Client: My target is an SH3 domain-containing protein from Eubacteriales: MIGIKNETAEAEEVWYRVRKTWADAATQKGAFHSLENAKRCADENEGYSVFDESGKVIYSNATFTPYLVRVSIEDLNIRKGPGTDYDKTGKYTGKGAFTIVEEAEGKGASLWGLLKSYQKNRDGWISMDYAEKV

The starting minibinder is: NENEAIILVARLLLPYGGILVAVIKRGGYVYFYFRLNGRIEEIPVRSRMSPREMYREFRREFLRRLRSQ

Computed backbone of the complex, before any changes:
Amino acid sequence: MIGIKNETAEAEEVWYRVRKTWADAATQKGAFHSLENAKRCADENEGYSVFDESGKVIYSNATFTPYLVRVSIEDLNIRKGPGTDYDKTGKYTGKGAFTIVEEAEGKGASLWGLLKSYQKNRDGWISMDYAEKV
Amino acid sequence: NENEAIILVARLLLPYGGILVAVIKRGGYVYFYFRLNGRIEEIPVRSRMSPREMYREFRREFLRRLRSQ
């Protein structure tokens, strides 16, 4: 422990990092203990997001470009959140092509994609491990 | 293949501000779902058509609907 250990509000040792993507550390514009300062940094840099130490997106000034994927299995679950720790909606995508409007990391897949479906009751998150870009 | 039709339809919609949101094969038809002017619209085409014919049929119906507005 270097420096002022008696001032440790332990939350202040948490770093918020501002990057274009988590994987591309070279894009990092700053690292902050203050979430508000990190958000301000992201607001000043179009296409940037604030990440916690695990790489989870906390705040985003990024414009996501939607893209189409093909699902070739009948029983791909649509979930209420990005991860197997989120409840299933009880609906499947079925086979077809679908537009992904957001991405997120989460348990149980390499990547999760958000559908804004043709029916509101089919909105939700799918494992991108069963989807291929068109 | 079917991806060719999907790409062509997606490109057709762009100048009009339309976004293709799903393509579903069901009941002998391929349904193209797209958002235009804040609404979800549906155009079915026969699934036994070639990709080029699917695109032409979609385009014909899409443009017909635009003239009706």

How does it sit?

Consultant: Every structure and binding change here is a computational prediction, not an observation. The binder's first strand pairs with a target strand, through backbone hydrogen bonds from Leu20 and Val21 to target Thr99 and from Val23 to target Ala97. Binder Glu2 and Asn3 engage target Arg70, while several sheet residues gather around target Tyr118. Throughout, residues numbered below 50 are the binder's, and the others are the target's.

Client: First-strand Ile24 rests on target Phe98 and Tyr118, while loop residue Arg48 has no lasting contact. Does p.Ile24Tyr/p.Arg48Ala bind better?

Consultant: No, it is predicted to bind worse than the parent, meaning the best design so far. No reliable pose emerges, though tyrosine may be too large here.

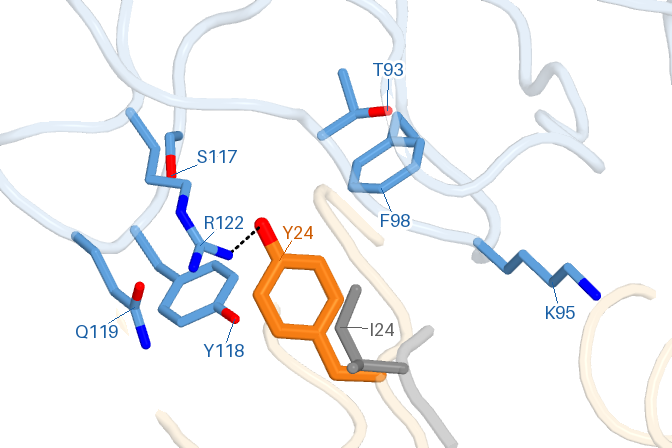
p.Ile24Tyr near Phe98 and Tyr118, with the old side chain gray, the new one orange and target residues blue. Only one of the repeated predictions is pictured each time, with dashes for its possible hydrogen bonds; a bond that most other predictions lack is treated as absent in the text.

Client: Ile7, in the first helix, touches target Val134, and first-strand Ala22 meets Phe98 and Tyr118. Is p.Ile7Lys/p.Ala22Leu worse than the parent?

Consultant: Yes, far worse in the model, with no dependable placement. Lysine may spoil a nonpolar contact, or leucine may crowd the paired strands.

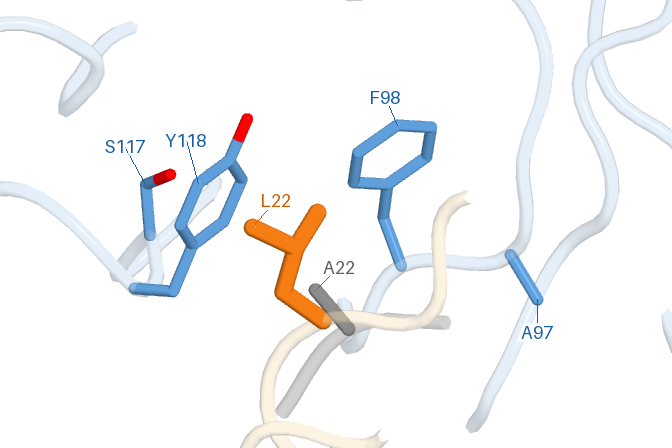
p.Ala22Leu overlaid on the parent's pose, beside Phe98 and Tyr118.

Client: Val23 lies against target Ala97, and second-strand Tyr33 against Tyr118. Is p.Val23Trp/p.Tyr33Leu expected to enhance or reduce affinity?

Consultant: To reduce it greatly. The pose is uncertain, but tryptophan's bulk could disrupt the strand pairing.

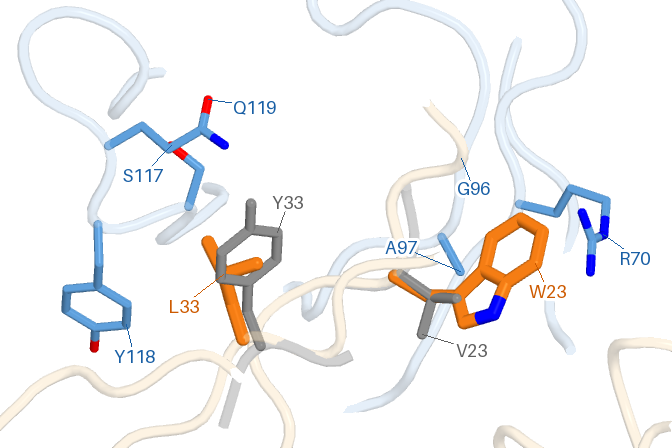
p.Val23Trp/p.Tyr33Leu with Ala97 and Tyr118.

Client: Tyr33 and third-strand Ile40 both lean on target Tyr118. Following p.Tyr33Glu/p.Ile40Asp, how does binding compare?

Consultant: It is predicted to be better, and this mutant becomes the parent. Glu33 touches target Lys120 and forms a salt bridge with Arg122, while Asp40 only grazes the same loop. Binder Glu42 now pairs with Lys120, and Arg35 meets Tyr118 as Val21, Ala22 and Ile24 lose it. Acidic side chains probably suit this basic loop, though neither substitution can be credited alone.

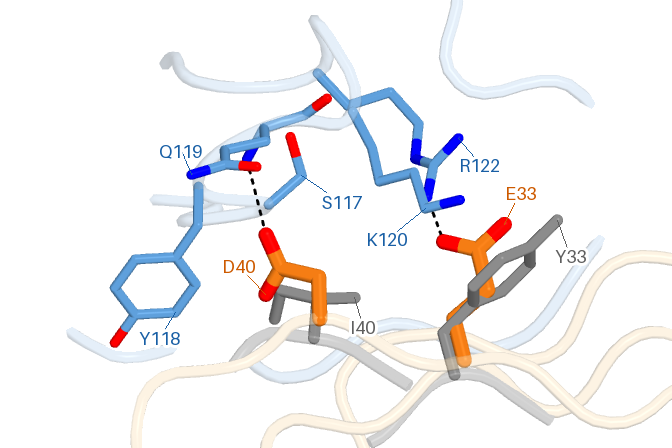
p.Tyr33Glu/p.Ile40Asp with Tyr118, Lys120 and Arg122.

Client: Ile7 contacts target Val134, and Leu20's backbone bonds to Thr99. Does p.Ile7Trp/p.Leu20Phe tighten or loosen binding?

Consultant: It loosens it sharply, going by the prediction. With no trustworthy pose, I can only suspect that one or both rings lack room.

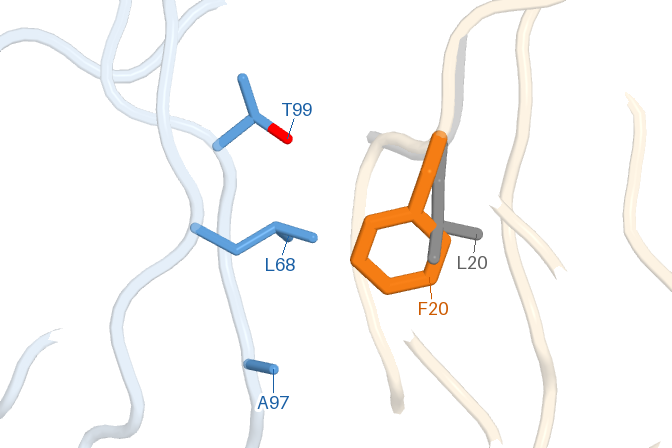
p.Leu20Phe overlaid on the parent's pose, near Leu68 and Thr99.

Client: Helix residue Ile6 brushes target Leu68, Arg70, Ala97 and Val134, and Asp40 skims Ser117 through Gln119. Does p.Ile6Met/p.Asp40Ile bind better?

Consultant: No, modelled binding is far worse, and the pose is unresolved. Such light contacts hardly explain that, although restoring isoleucine removes a negative charge near the basic loop.

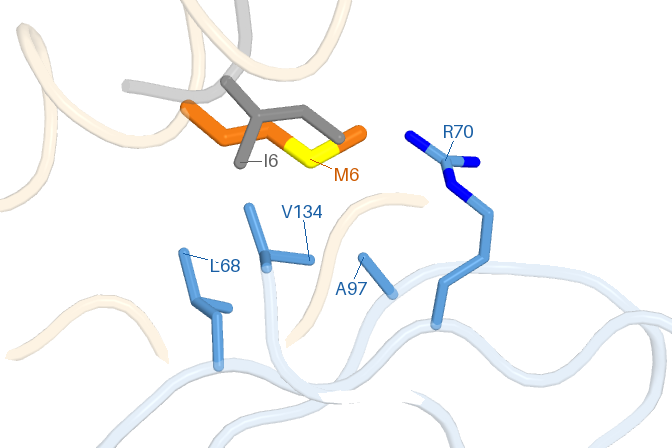
p.Ile6Met among Leu68, Arg70, Ala97 and Val134.

Client: At those same lightly touching positions, is p.Ile6Asn/p.Asp40Leu worse than the parent?

Consultant: Yes, it is predicted to be much worse, again without a clear pose. Asparagine tends to weaken helices, and the lost charge could also matter.

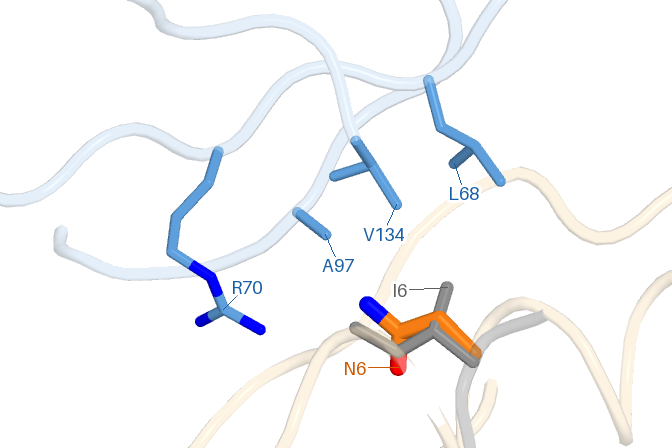
p.Ile6Asn overlaid on the parent's pose, near Leu68 and Arg70.

Client: Glu2, in the opening loop, forms a salt bridge with target Arg70, as Glu33 does with Arg122. Should p.Glu2Asp/p.Glu33Leu enhance or reduce affinity?

Consultant: A large reduction is expected. The placement is unreliable, but both bridges may suffer, since aspartate has less reach and leucine has no charge.

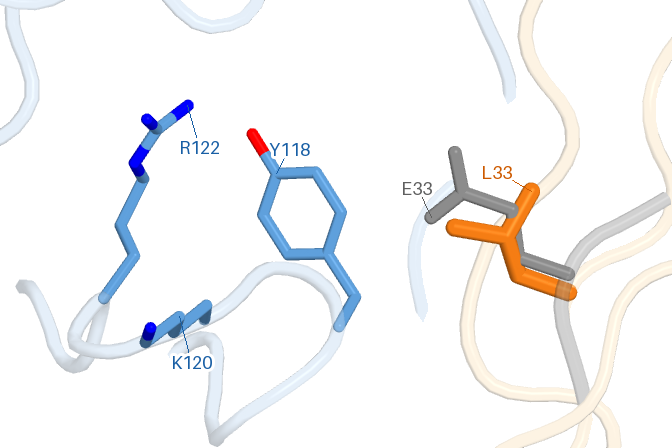
p.Glu33Leu with Tyr118, Lys120 and Arg122.

Client: Glu33 contacts target Lys120 and Arg122, and its strand neighbor Arg35 rests on Tyr118. How does p.Glu33Asn/p.Arg35Met compare with the parent?

Consultant: It binds worse in the model. Met35 keeps the Tyr118 contact, but Asn33 touches Gln119 and the bridge is gone. Binder Arg26 also ends up near target Arg122, so poorer charge matching is a likely cause.

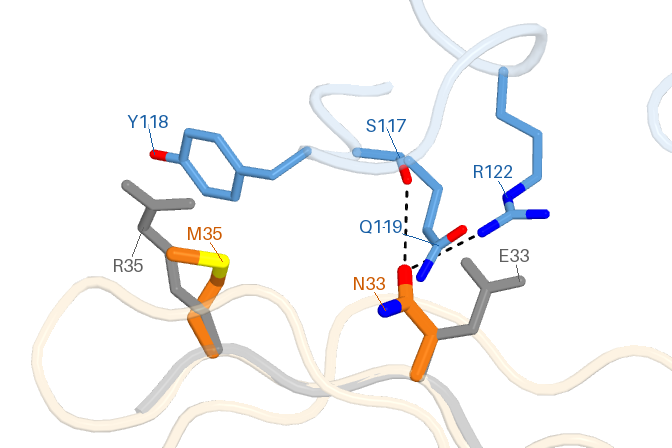
p.Glu33Asn/p.Arg35Met near Tyr118, Gln119 and Arg122, with the parent overlaid on the mutant's pose.

Client: Val23 pairs with target Ala97, and Asp40 lies at the fringe of the Tyr118 loop. Is binding tightened or loosened by p.Val23Ile/p.Asp40Asn?

Consultant: Greatly loosened, by the look of the prediction, with no credible pose. Both substitutions are modest, and the contacts cannot say whether added bulk or lost charge is responsible.

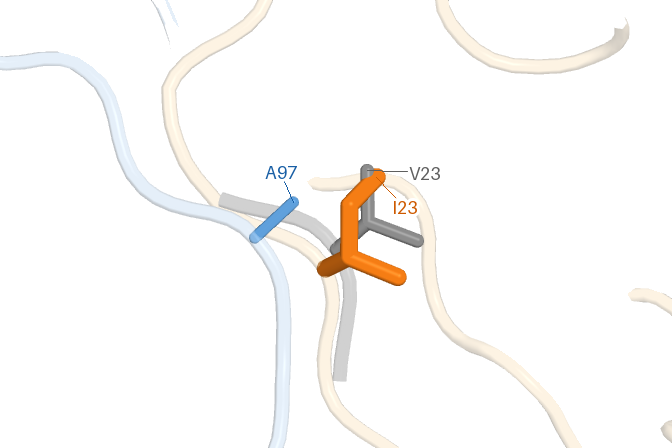
p.Val23Ile overlaid on the parent's pose, beside Ala97.

Client: Helix residue Asn3 hydrogen-bonds to target Arg70 and touches Val134, while Asp40 still grazes its loop. Does p.Asn3Trp/p.Asp40Ile bind better?

Consultant: No, it is computed to be far worse and cannot be placed reliably. Tryptophan probably forfeits that hydrogen bond, and Asp40's charge is missing again.

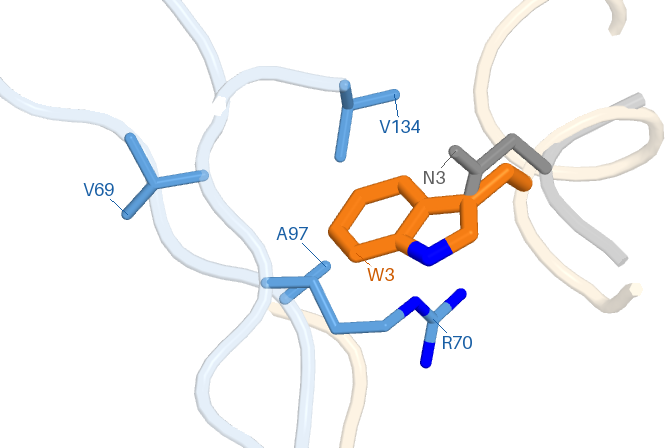
p.Asn3Trp overlaid on the parent's pose, near Arg70 and Val134.

Client: Asn3 holds target Arg70, and Glu33 holds Arg122. Is p.Asn3Leu/p.Glu33Ser worse than the parent?

Consultant: Yes, far worse by prediction. Its contacts are uncertain, but each arginine plausibly loses a polar partner.

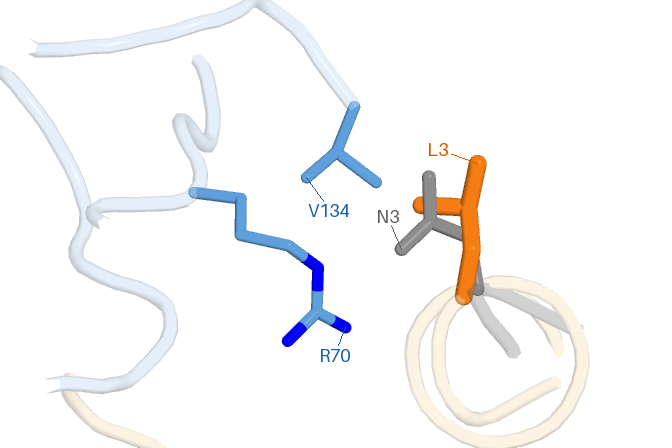
p.Asn3Leu overlaid on the parent's pose, beside Arg70 and Val134.

Client: Ile6 lightly meets the target patch around Leu68, and Ile7 sits on Val134. Is p.Ile6Asp/p.Ile7Asp expected to enhance or reduce affinity?

Consultant: To reduce it severely, leaving no dependable pose. Adjacent aspartates may destabilize the helix and suit this largely nonpolar patch poorly.

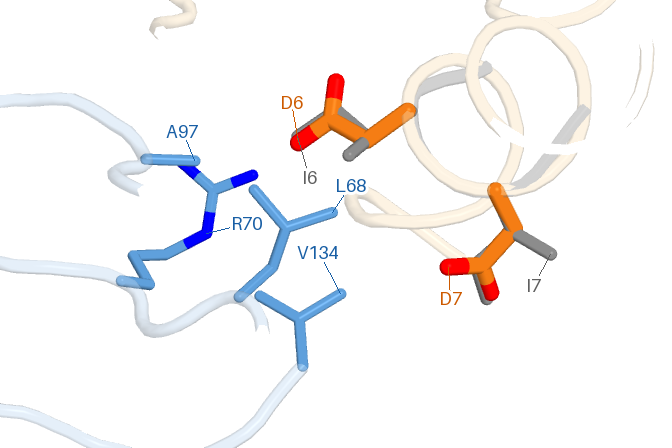
p.Ile6Asp/p.Ile7Asp overlaid on the parent's pose, near Leu68 and Val134.

Client: Glu33 bridges to target Arg122, and third-strand Glu42 to Lys120. Following p.Glu33Asn/p.Glu42Gln, how does binding compare?

Consultant: It is modelled as far worse. The pose is in doubt, but neutral amides cannot form salt bridges, which may account for the loss.

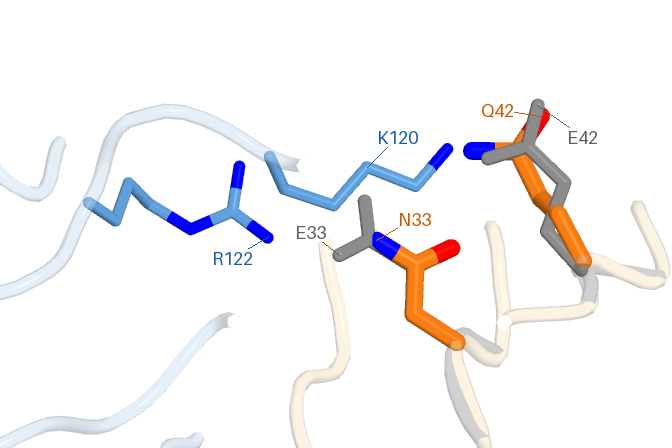
p.Glu33Asn/p.Glu42Gln overlaid on the parent's pose, with Lys120 and Arg122.

Client: Val21 pairs with target Thr99 and touches Ser117, while Arg35 lies on Tyr118. Does p.Val21Ala/p.Arg35Glu tighten or loosen binding?

Consultant: It tightens it greatly in the prediction, making this mutant the parent. Ala21 keeps the backbone bond and nestles against target Lys116 and Tyr118, and Glu35 forms a salt bridge with Lys116. Binder Ile6 gains contact with Leu68, Ile19 with Lys116 and Glu33 with Tyr118, although Glu33 and Glu42 let go of Lys120. The charge reversal probably complements the basic loop, and alanine may let it approach, but their contributions cannot be separated.

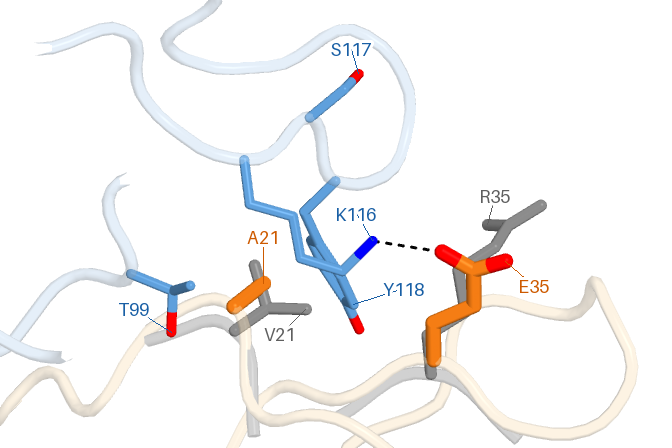
p.Val21Ala/p.Arg35Glu with Thr99, Lys116 and Tyr118.

Client: First-strand Ile19 touches target Pro66 and Lys116, and Glu33 engages Tyr118 and Arg122. Does p.Ile19Thr/p.Glu33Lys bind better?

Consultant: No, predicted binding is far worse. Thr19 keeps only Lys116, and Lys33 finds no stable partner. Binder Ala21 and Asp40 lose Tyr118, and Asp40 also loses the hydrogen bond it makes to Gln119's backbone in the parent. Lysine plausibly repels the basic loop, while the smaller threonine may cost some packing.

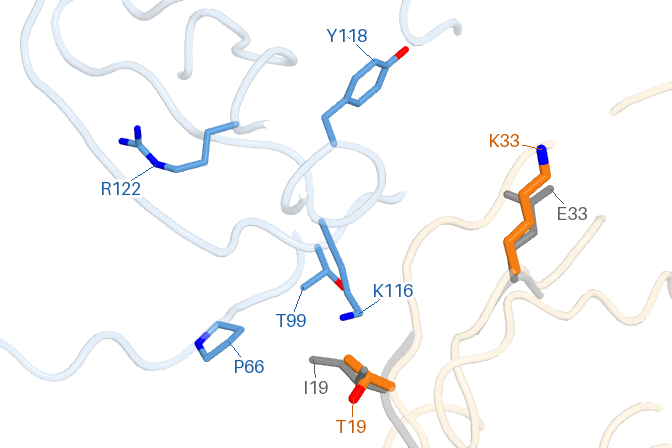
p.Ile19Thr/p.Glu33Lys with Pro66, Lys116, Tyr118 and Arg122.

Client: Which design comes out best overall?

Consultant: The one carrying p.Val21Ala/p.Tyr33Glu/p.Arg35Glu/p.Ile40Asp. It has a confidently modelled interface and is predicted to bind far better than the start: NENEAIILVARLLLPYGGILAAVIKRGGYVYFEFELNGRDEEIPVRSRMSPREMYREFRREFLRRLRSQ

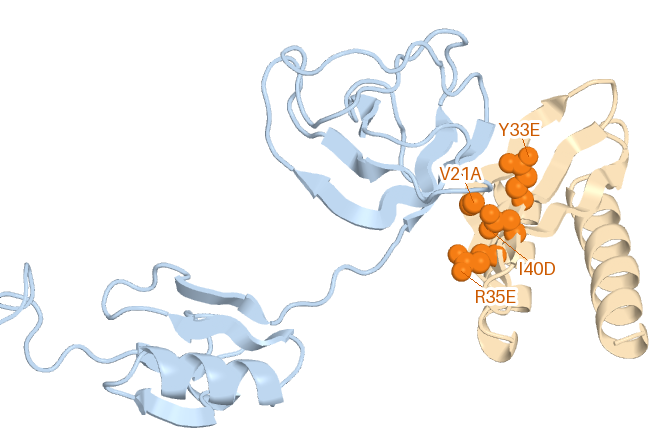
The final complex, with the target pale blue, the binder pale orange and substituted side chains as orange spheres.

Client: So what does this target want from a binder?

Consultant: The predictions favor a strand whose backbone pairs with target Ala97 and Thr99, with compact side chains at binder positions 21 to 23 and aliphatic ones at 19, 20 and 24. Beside it, they favor Glu2 and Asn3 as polar partners for target Arg70, and isoleucines at 6 and 7 against Leu68 and Val134.

They also favor an acidic sheet facing the target's basic loop: Glu35 for Lys116, Glu33 for Arg122 and Asp40 for the Gln119 backbone. They argue against removing or reversing those charges, enlarging side chains on the pairing strand, or putting charge on the helix's nonpolar contacts. Because the substitutions all come in pairs, each single-position preference remains an inference.